# Designing a minibinder against recombinase NinB

Target, recombinase NinB: MADTEPLLFKVTLGTLRPLNGAAADALKAVADGSMVRVEIKRTQGNVKRMAWYWVMLKIAIDNLADAFEGPITTQMLHKWLKRDAGLAKPIISRKTGEILDYDYDSIAFHNMPENERSRYIDYATKKLAMRLGCCPEELSGEARRAA

Starting binder: DEELRENFELVLDYIVDKLGDEDLKREWEAFKASGGDLEDYLDSEADKIKDAIERLAEAGDDLLRDVLMGMFEEELEDVRRHLRRERRRRRRRR

Here is the predicted structure of the unmutated complex.
């Protein structure tokens, strides 16, 4: 028998606010002013934010297709945004000084800290919204509805 | 390491759930319970997962195909690189 639900919290202004009934009930059971030990783990909600990012890339490509010379994929746009955001290091020939390629930083869930990923996604949202001629909130709202 | 595996499991849980392929879901859950070698699992199953994602486009769901493929490829590339570095270190240590 499953007798416990996970205690889910949202980080807000440096505090933990209960996100589900189990978390709220657990807090009610703790006396005001008492000390507790907490272990913080990532959740599926953080993964959904990655999905919203990829939705935004698709929206941008579908609505900016004639702004590009030739077919562009979500992977190409992803790499362009990384270069624009400083998440790419050039691989330079020692002999010629030419840029041969880029070594892209990963925004993978298992690799990048969540606060750093959030800053990147917010940056990318603003850049794409500017190009689309909409506000960032409209773009992110559309991505959440489609994700 | 175990943190890497736990984080990858969260992403793949999302992907497998969105695919709606019950056979892939059962295989993934069985693997998680088994404690087997993640690199071996990915060597045998990554292409199957990619094929399932590509079938979404064939069914007309280009949006979901792009989202899941982007997430999967970003995570897979890093995980494989990390796991192969760990395997090489073990061989050099005898």
């Amino acid at each position: 028998m499953a007798d416990t639900e996970p205690l889910l919290f949202k980080v807000t202004l440096g505090t933990l606010r209960p996100l589900n009934g189990a978390a709220a009930d657990a807090l009610k059971a703790v006396a005001d002013g008492s000390m507790v030990r907490v272990e913080i783990k990532r959740t599926q909600g953080n993964v959904k934010r990655m999905a919203w990012y990829w939705v935004m890339l698709k929206i941008a490509i579908d609505n900016l297709a004639d702004a590009f010379e030739g077919p562009i994929t979500t992977q190409m746009l992803h790499k362009w945004l990384k270069r624009d955001a400083g998440l790419a290091k050039p691989i330079i020939s020692r002999k010629t000084g030419e840029i041969l390629d880029y070594d892209y930083d990963s925004i993978a869930f298992h690799n990048m800290p969540e606060n750093e990923r959030s800053r990147y996604i917010d940056y990318a949202t603003k850049k794409l919204a500017m190009r689309l001629g909409c506000c960032p909130e409209e773009l992110s709202g559309e991505a959440r509805r489609a994700a | 390491d175990e943190e890497l595996r736990e984080n990858f499991e969260l992403v793949l849980d999302y992907i497998v759930d969105k695919l709606g392929d019950e056979d892939l879901k059962r295989e993934w859950e069985a693997f998680k319970a088994s404690g087997g070698d993640l690199e071996d699992y990915l060597d045998s199953e990554a292409d199957k997962i990619k094929d399932a994602i590509e079938r979404l486009a064939e069914a007309g769901d280009d949006l979901l195909r792009d989202v899941l493929m982007g997430m999967f490829e970003e995570e897979l590339e890093d995980v494989r690189r990390h796991l192969r570095r760990e395997r090489r270190r073990r061989r050099r240590r005898r």

Every structure and effect described here is a structural model's prediction, plausible but not verified by measurement.

## The target's F109 loop and W54 helix

Trial 1 is E75L. On binder helix 4, E75 lies against the target's A108 and F109 and hydrogen bonds to H110 and the F109 backbone. Binding-wise, the variant is predicted to be impaired. Leucine makes no lasting contact, probably because this loop offers polar partners that a hydrocarbon side chain cannot satisfy.

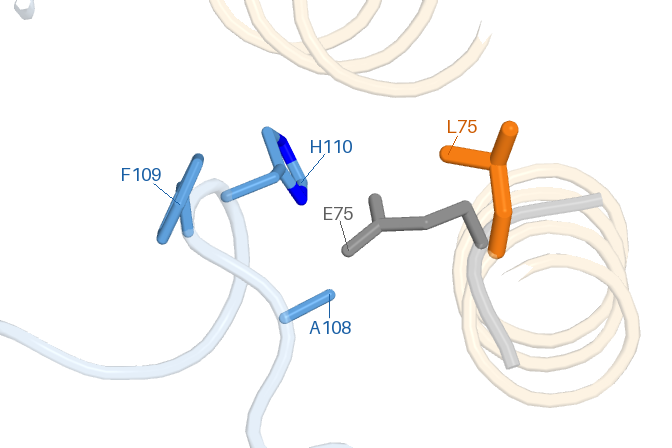
E75L beside target A108, F109 and H110, with the old side chain gray, the new one orange and the target's residues blue. Each close-up shows one of several predicted models, with close polar atoms joined by dashes; the discussion ignores those that don't recur across predictions.

Trial 2 combines N7S, D66S, V67P and E73R. Binder N7 rests on target F109 and H110, D66 forms a salt bridge with K58, V67 sits against A51, W54 and V55, and E73 grazes Q75. Predicted binding goes down sharply, and the model cannot place the binder reliably. A proline inside helix 4 and the removal of an acid are both plausible causes.

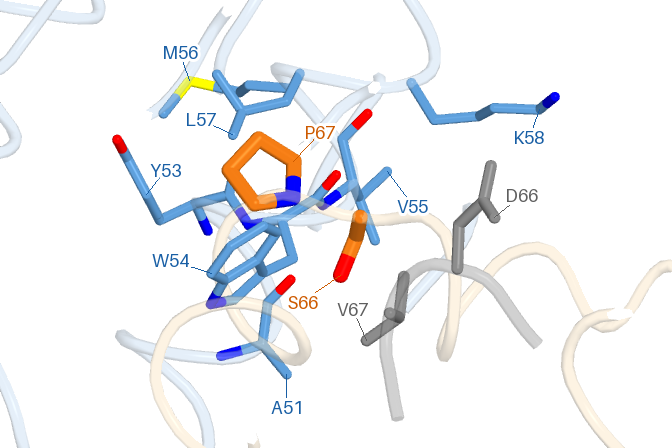
V67P and D66S overlaid on the earlier pose, near target A51, W54, V55 and K58.

Trial 3 makes L10F, D13N, L63P and D66E. Binder L10 touches target R42, T43 and F109, D13 brushes Q44, L63 covers V55 and K58, and D66 pairs with K58. The variant is expected to lose affinity. F10 lies on Q44 and F109, N13 has no steady partner, and E66 keeps the salt bridge, while P63 only skims K58. The proline's lost packing may matter, but no swap is isolated.

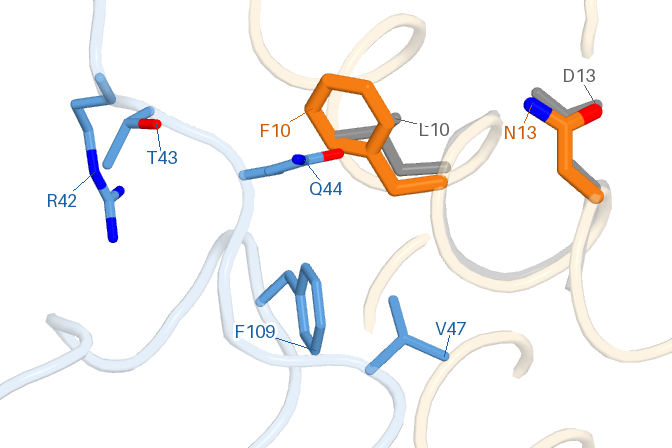
L10F and D13N with target R42, T43, Q44, V47 and F109.

Trial 4 applies V67L to the binder valine nestled against target A51, W54 and V55. Modelled affinity falls. Leucine keeps A51 and V55 but loses W54, suggesting that a longer side chain, branched farther from the backbone, fits this patch poorly.

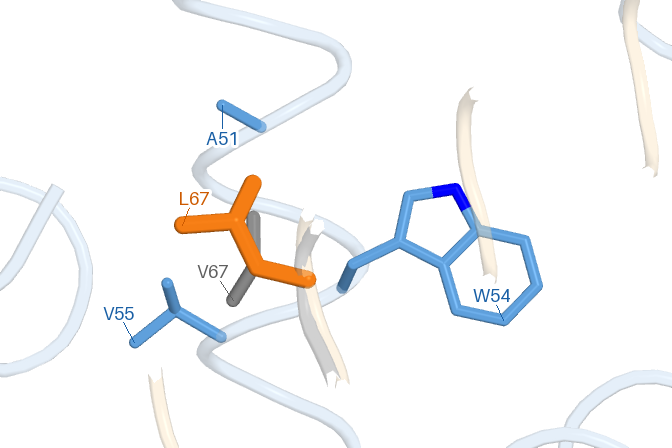
V67L against target A51, W54 and V55.

## Along the target's V47 to K58 face and its flanking loops

Trial 5 is Y14F, on binder helix 1, where the tyrosine lies across target V47, K48 and A51. Binding-wise, the prediction is essentially unchanged. Phenylalanine gives up K48 but still covers V47 and A51, so the ring seems to matter more than the hydroxyl.

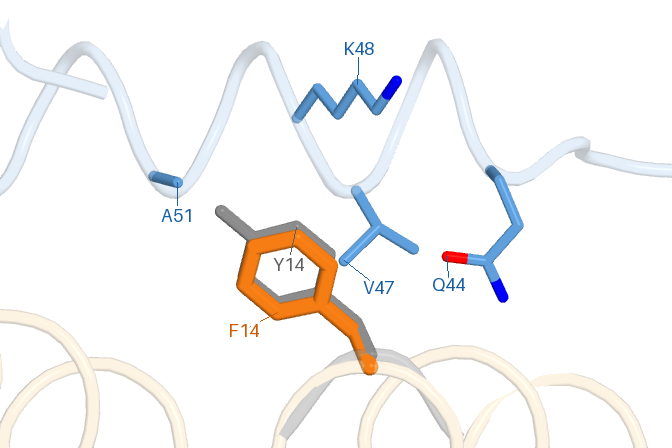
Y14F with target Q44, V47, K48 and A51.

Trial 6, L63Y, replaces the binder leucine resting on target V55 and K58. Predicted binding stays put. Tyrosine keeps K58, trades V55 for I59 and hydrogen bonds to the target's D62. These gains may simply offset the losses, which include the bond from binder E75 to target H110.

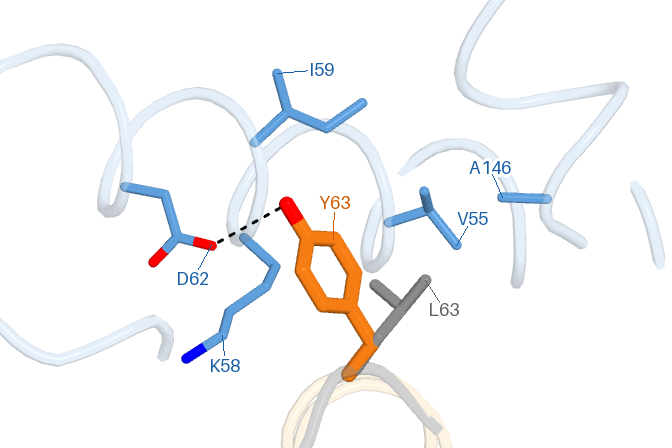
L63Y with target V55, K58, I59, D62 and A146.

Trial 7 is N7F, at the binder asparagine tucked against target F109 and H110. The variant is expected to lose much of its affinity, and no dependable pose emerges. A rigid aromatic ring may be too bulky here, though there are no contacts to confirm it.

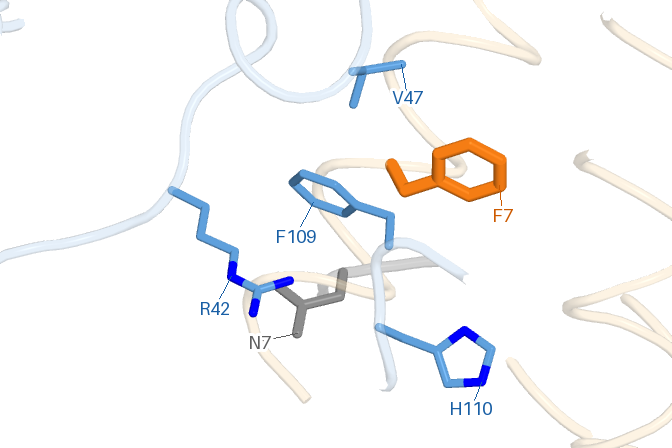
N7F overlaid on the earlier pose, near target R42, V47, F109 and H110.

## The rim and the target's H78 and K82 site

Trial 8 brings together K18F, D62Q, E73Q and D78G. Binder K18, D62 and E73 only brush target A147, K58 and Q75, respectively, while D78 rests on S106 and H110. Modelled affinity falls steeply. F18 and Q62 find no partner, Q73 still grazes Q75, and G78 hardly reaches the loop. New hydrogen bonds to target Y104 and S106 do not compensate. Glycine removes packing and may loosen helix 4, although the other swaps could contribute.

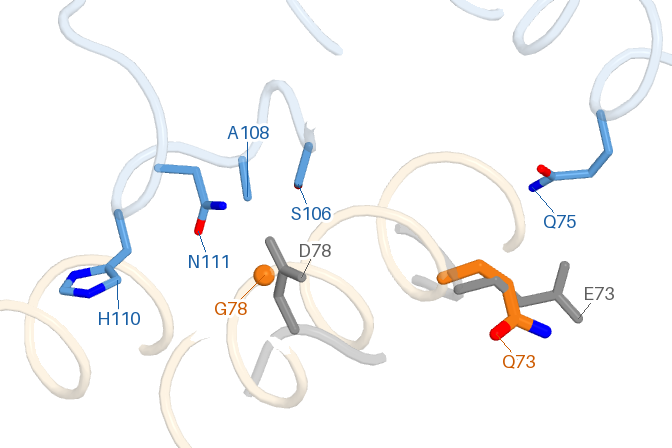
D78G and E73Q with target Q75, S106, A108, H110 and N111.

Trial 9 combines D13A, K18R, D62V and E74V. The first three binder positions have only glancing contacts. E74, however, forms a salt bridge with target K82, hydrogen bonds to H78 and the I107 backbone, and lies against I107 and A108. Binding-wise, the variant is predicted to be severely impaired, with no trustworthy pose. Losing the E74 network is the likeliest cause, but it is not tested alone here.

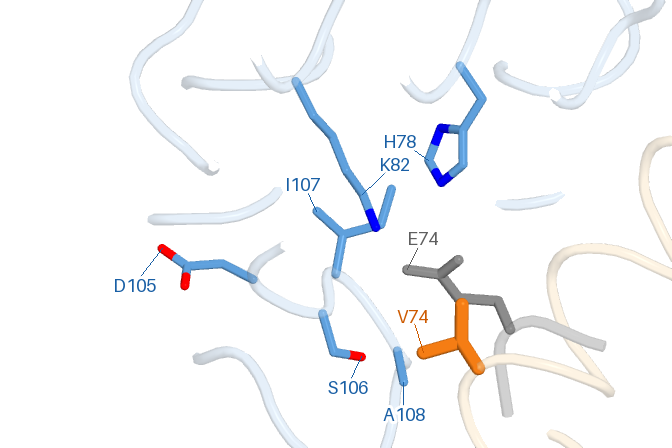
E74V overlaid on the earlier pose, near target H78, K82, I107 and A108.

Trial 10, L63W, returns to the binder leucine over target V55 and K58. Predicted binding stays about where it is. Tryptophan keeps both partners, reaches I59 and A146, and hydrogen bonds to target D62. The site evidently has room for a large ring, and the contacts do not explain why the extra coverage brings no benefit.

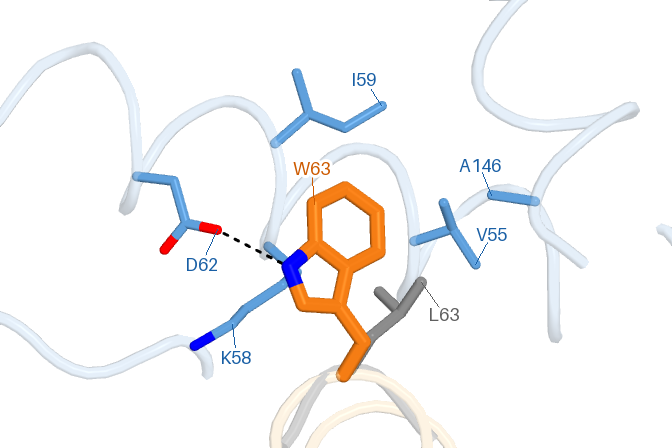
L63W with target V55, K58, I59, D62 and A146.

Trial 11 makes N7L, E73Y, E74D and E75L. Binder N7 and E75 both meet target F109 and H110, E73 grazes Q75, and E74 links H78, K82 and I107. The variant is expected to lose a great deal of affinity. L7 keeps the asparagine's partners and Y73 settles on Q75, but L75 again disengages and D74 retains only the K82 salt bridge. E75L is already unfavorable alone, and aspartate is probably too short to span the glutamate's site.

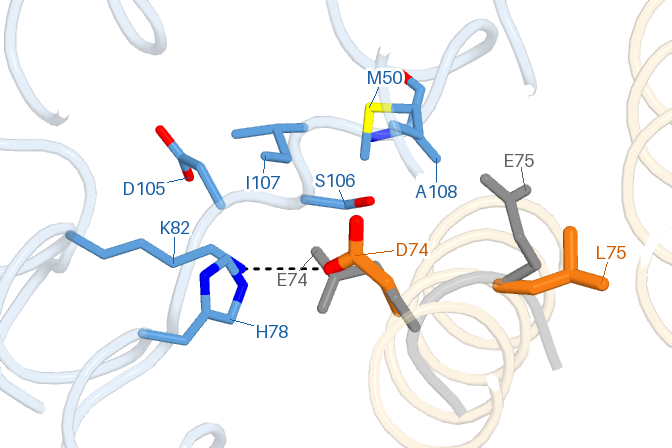
E74D and E75L with target M50, H78, K82, I107 and A108.

Trial 12 uses E73A to trim a binder glutamate that only skims target Q75. Modelled affinity holds steady. Alanine makes the same faint contact, so this side chain appears to contribute little.

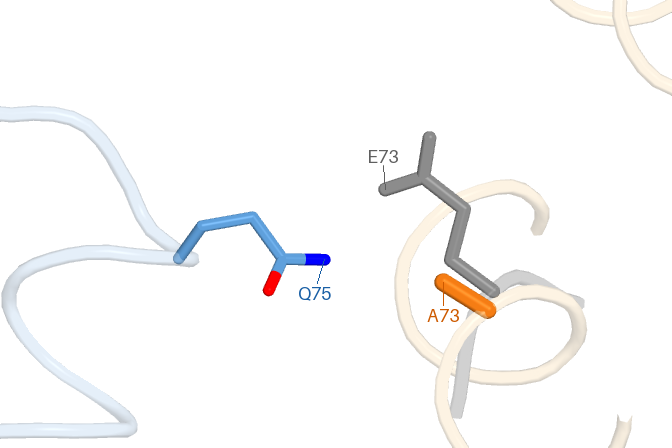
E73A beside target Q75.

Trial 13 is E74M, replacing the binder acid that engages target H78, K82, I107 and A108. Binding-wise, the variant is predicted to be impaired. Methionine lies against M50, W54, I107 and A108 but has neither the salt bridge nor the hydrogen bonds. Similar length and added hydrophobic contact apparently cannot stand in for the carboxylate.

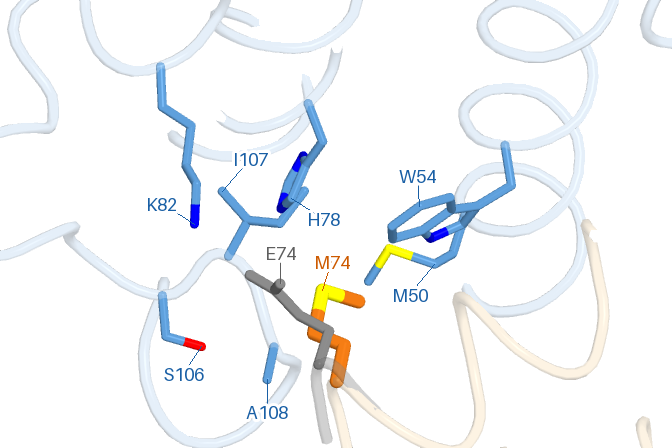
E74M with target M50, W54, H78, K82, I107 and A108.

## The target's R42 loop and neighbouring helical face

Trial 14, N7D, changes the binder asparagine next to target F109 and H110. Predicted binding goes up, and this variant becomes the current lead. Aspartate keeps both contacts, hydrogen bonds to H110 and forms a salt bridge with target R42. The likely advantage is a complementary charge with almost no change in shape. Binder E75 gives up its own bond to H110 but stays bonded to the F109 backbone.

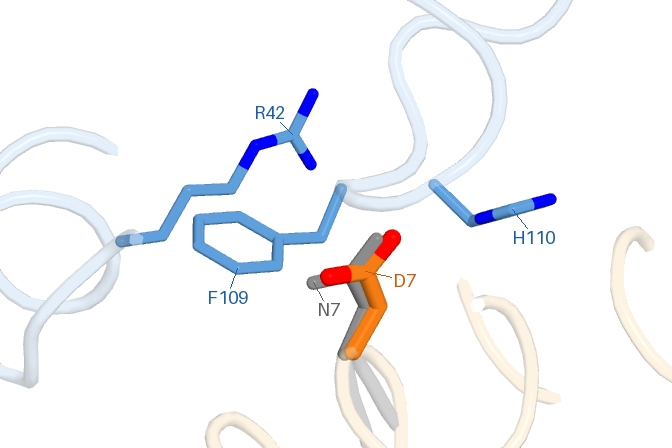
N7D with target R42, F109 and H110.

Trial 15 applies D7N, L10I, M71L and E75I to the current lead. Binder D7 links target R42 and H110, L10 touches R42, T43 and F109, M71 lies on A51 and W54, and E75 holds the F109 backbone. The variant is expected to lose affinity heavily. N7 shifts toward Q44, I10 touches only Q44, and I75 just brushes A108, whereas L71 preserves the methionine's packing. Undoing N7D and again putting a hydrocarbon at 75 probably account for much of the drop.

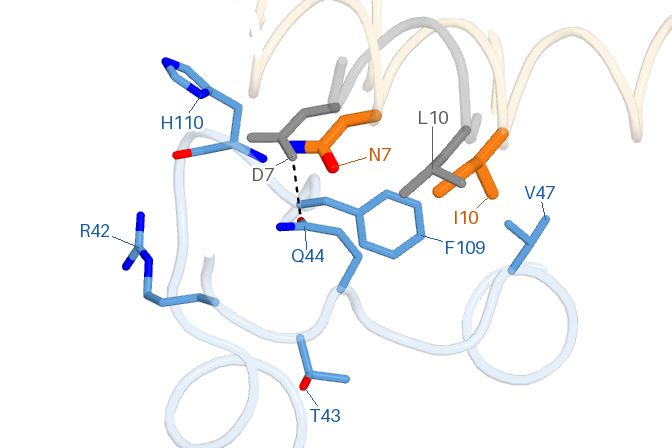
D7N and L10I with target R42, T43, Q44, V47, F109 and H110.

Trial 16 combines G36A, K50I, V67T and V79A. Of these binder residues, only V67 steadily touches the target in the current lead, at A51, W54 and V55. Modelled affinity rises, and all four swaps are carried forward with N7D. Threonine, shaped much like valine, keeps the same partners, and the other new residues stay clear of the target. Binder M71 now reaches target M50 and binder H82 meets H110, while L10 loses R42. The contacts do not clearly explain the gain, and no single swap can be credited.

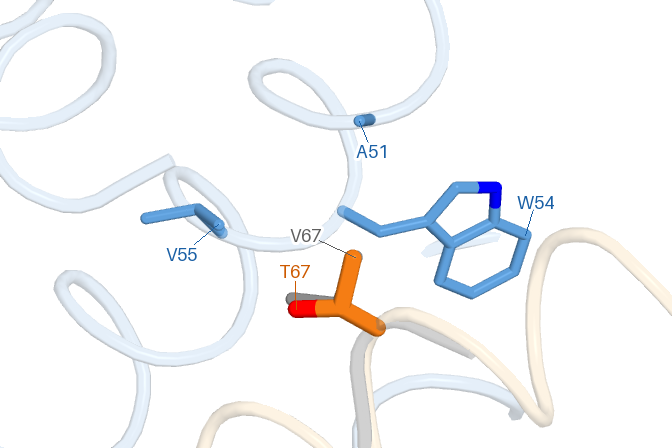
V67T against target A51, W54 and V55.

Trial 17, Y14Q, removes the binder ring covering target V47 and A51. Binding-wise, the variant is predicted to be weaker than the current lead. Glutamine keeps V47 and hydrogen bonds to Q44 but loses A51. Since phenylalanine is tolerated here, the likely cost is the missing aromatic surface.

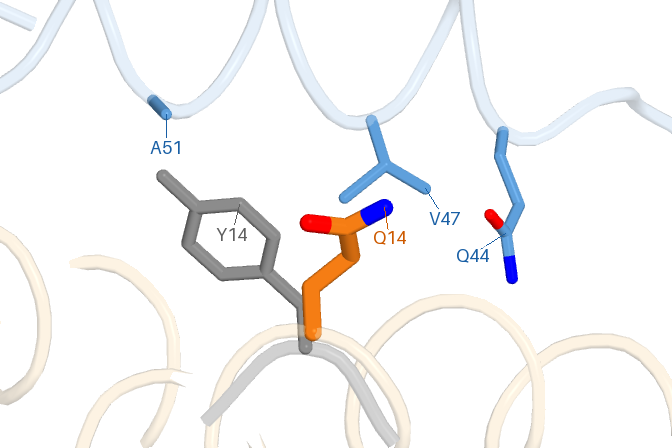
Y14Q with target Q44, V47 and A51.

Trial 18 makes L63W, G70I, E74S and H82S. Binder L63 rests on target V55 and K58, G70 grazes W54 and Q75, E74 ties together H78, K82 and I107, and H82 touches H110. Predicted binding goes down sharply, and the binder's placement becomes uncertain. L63W alone is neutral in an earlier lead, so suspicion falls on the others, especially the lost acid at 74 and possible crowding at 70.

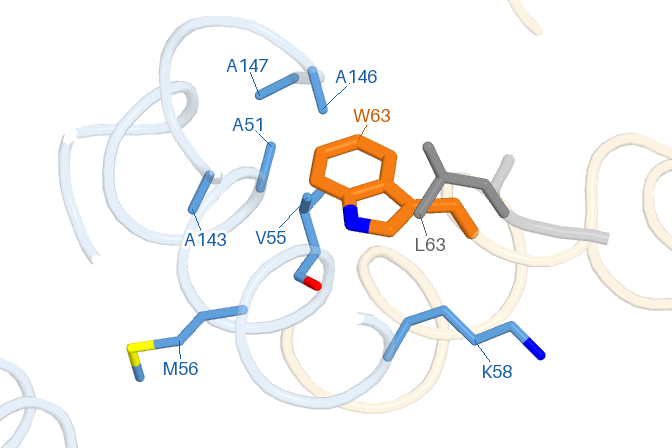
L63W overlaid on the earlier pose, near target V55, K58 and A146.

## The interface as a whole

The best design comes from trial 16 and carries N7D, G36A, K50I, V67T and V79A. It is predicted to bind far better than the start, through a confidently modelled interface.

Final binder: DEELREDFELVLDYIVDKLGDEDLKREWEAFKASGADLEDYLDSEADKIIDAIERLAEAGDDLLRDTLMGMFEEELEDARRHLRRERRRRRRRR

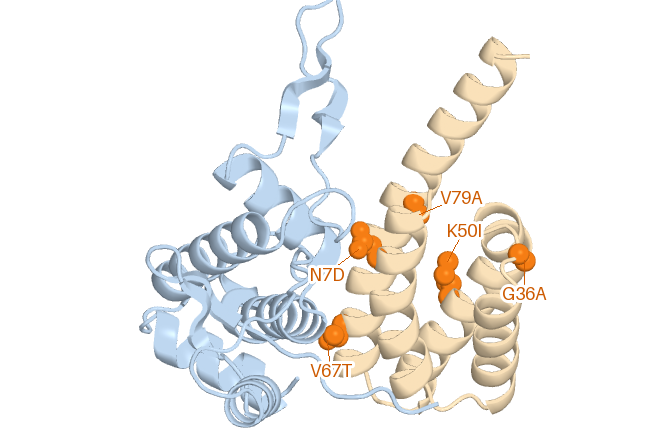
The final complex, with the target pale blue, the binder pale orange and the side chains that differ from the start as orange spheres.

The predictions favor a binder that covers the target's hydrophobic helical face and places acids beside it. The best-supported acids are aspartate at binder position 7 for target R42 and H110, glutamate at 74 for H78, K82 and the I107 backbone, and glutamate at 75 for the F109 backbone. Binder D66 also pairs with target K58, though its contribution is never isolated.

On the helical face, they favor an aromatic ring at binder position 14 over target V47 and A51, and a compact, beta-branched residue at 67 against A51, W54 and V55. Binder M71 adds packing beside W54, as L10 and V11 do on F109. Position 63 accepts leucine or a large aromatic, and 73 tolerates alanine.

The swaps to avoid, by these predictions, are hydrophobic replacements at 74 or 75, phenylalanine at 7, leucine at 67 and glutamine at 14. Proline or a new glycine in helix 4 also looks risky, although the evidence comes only from combined swaps.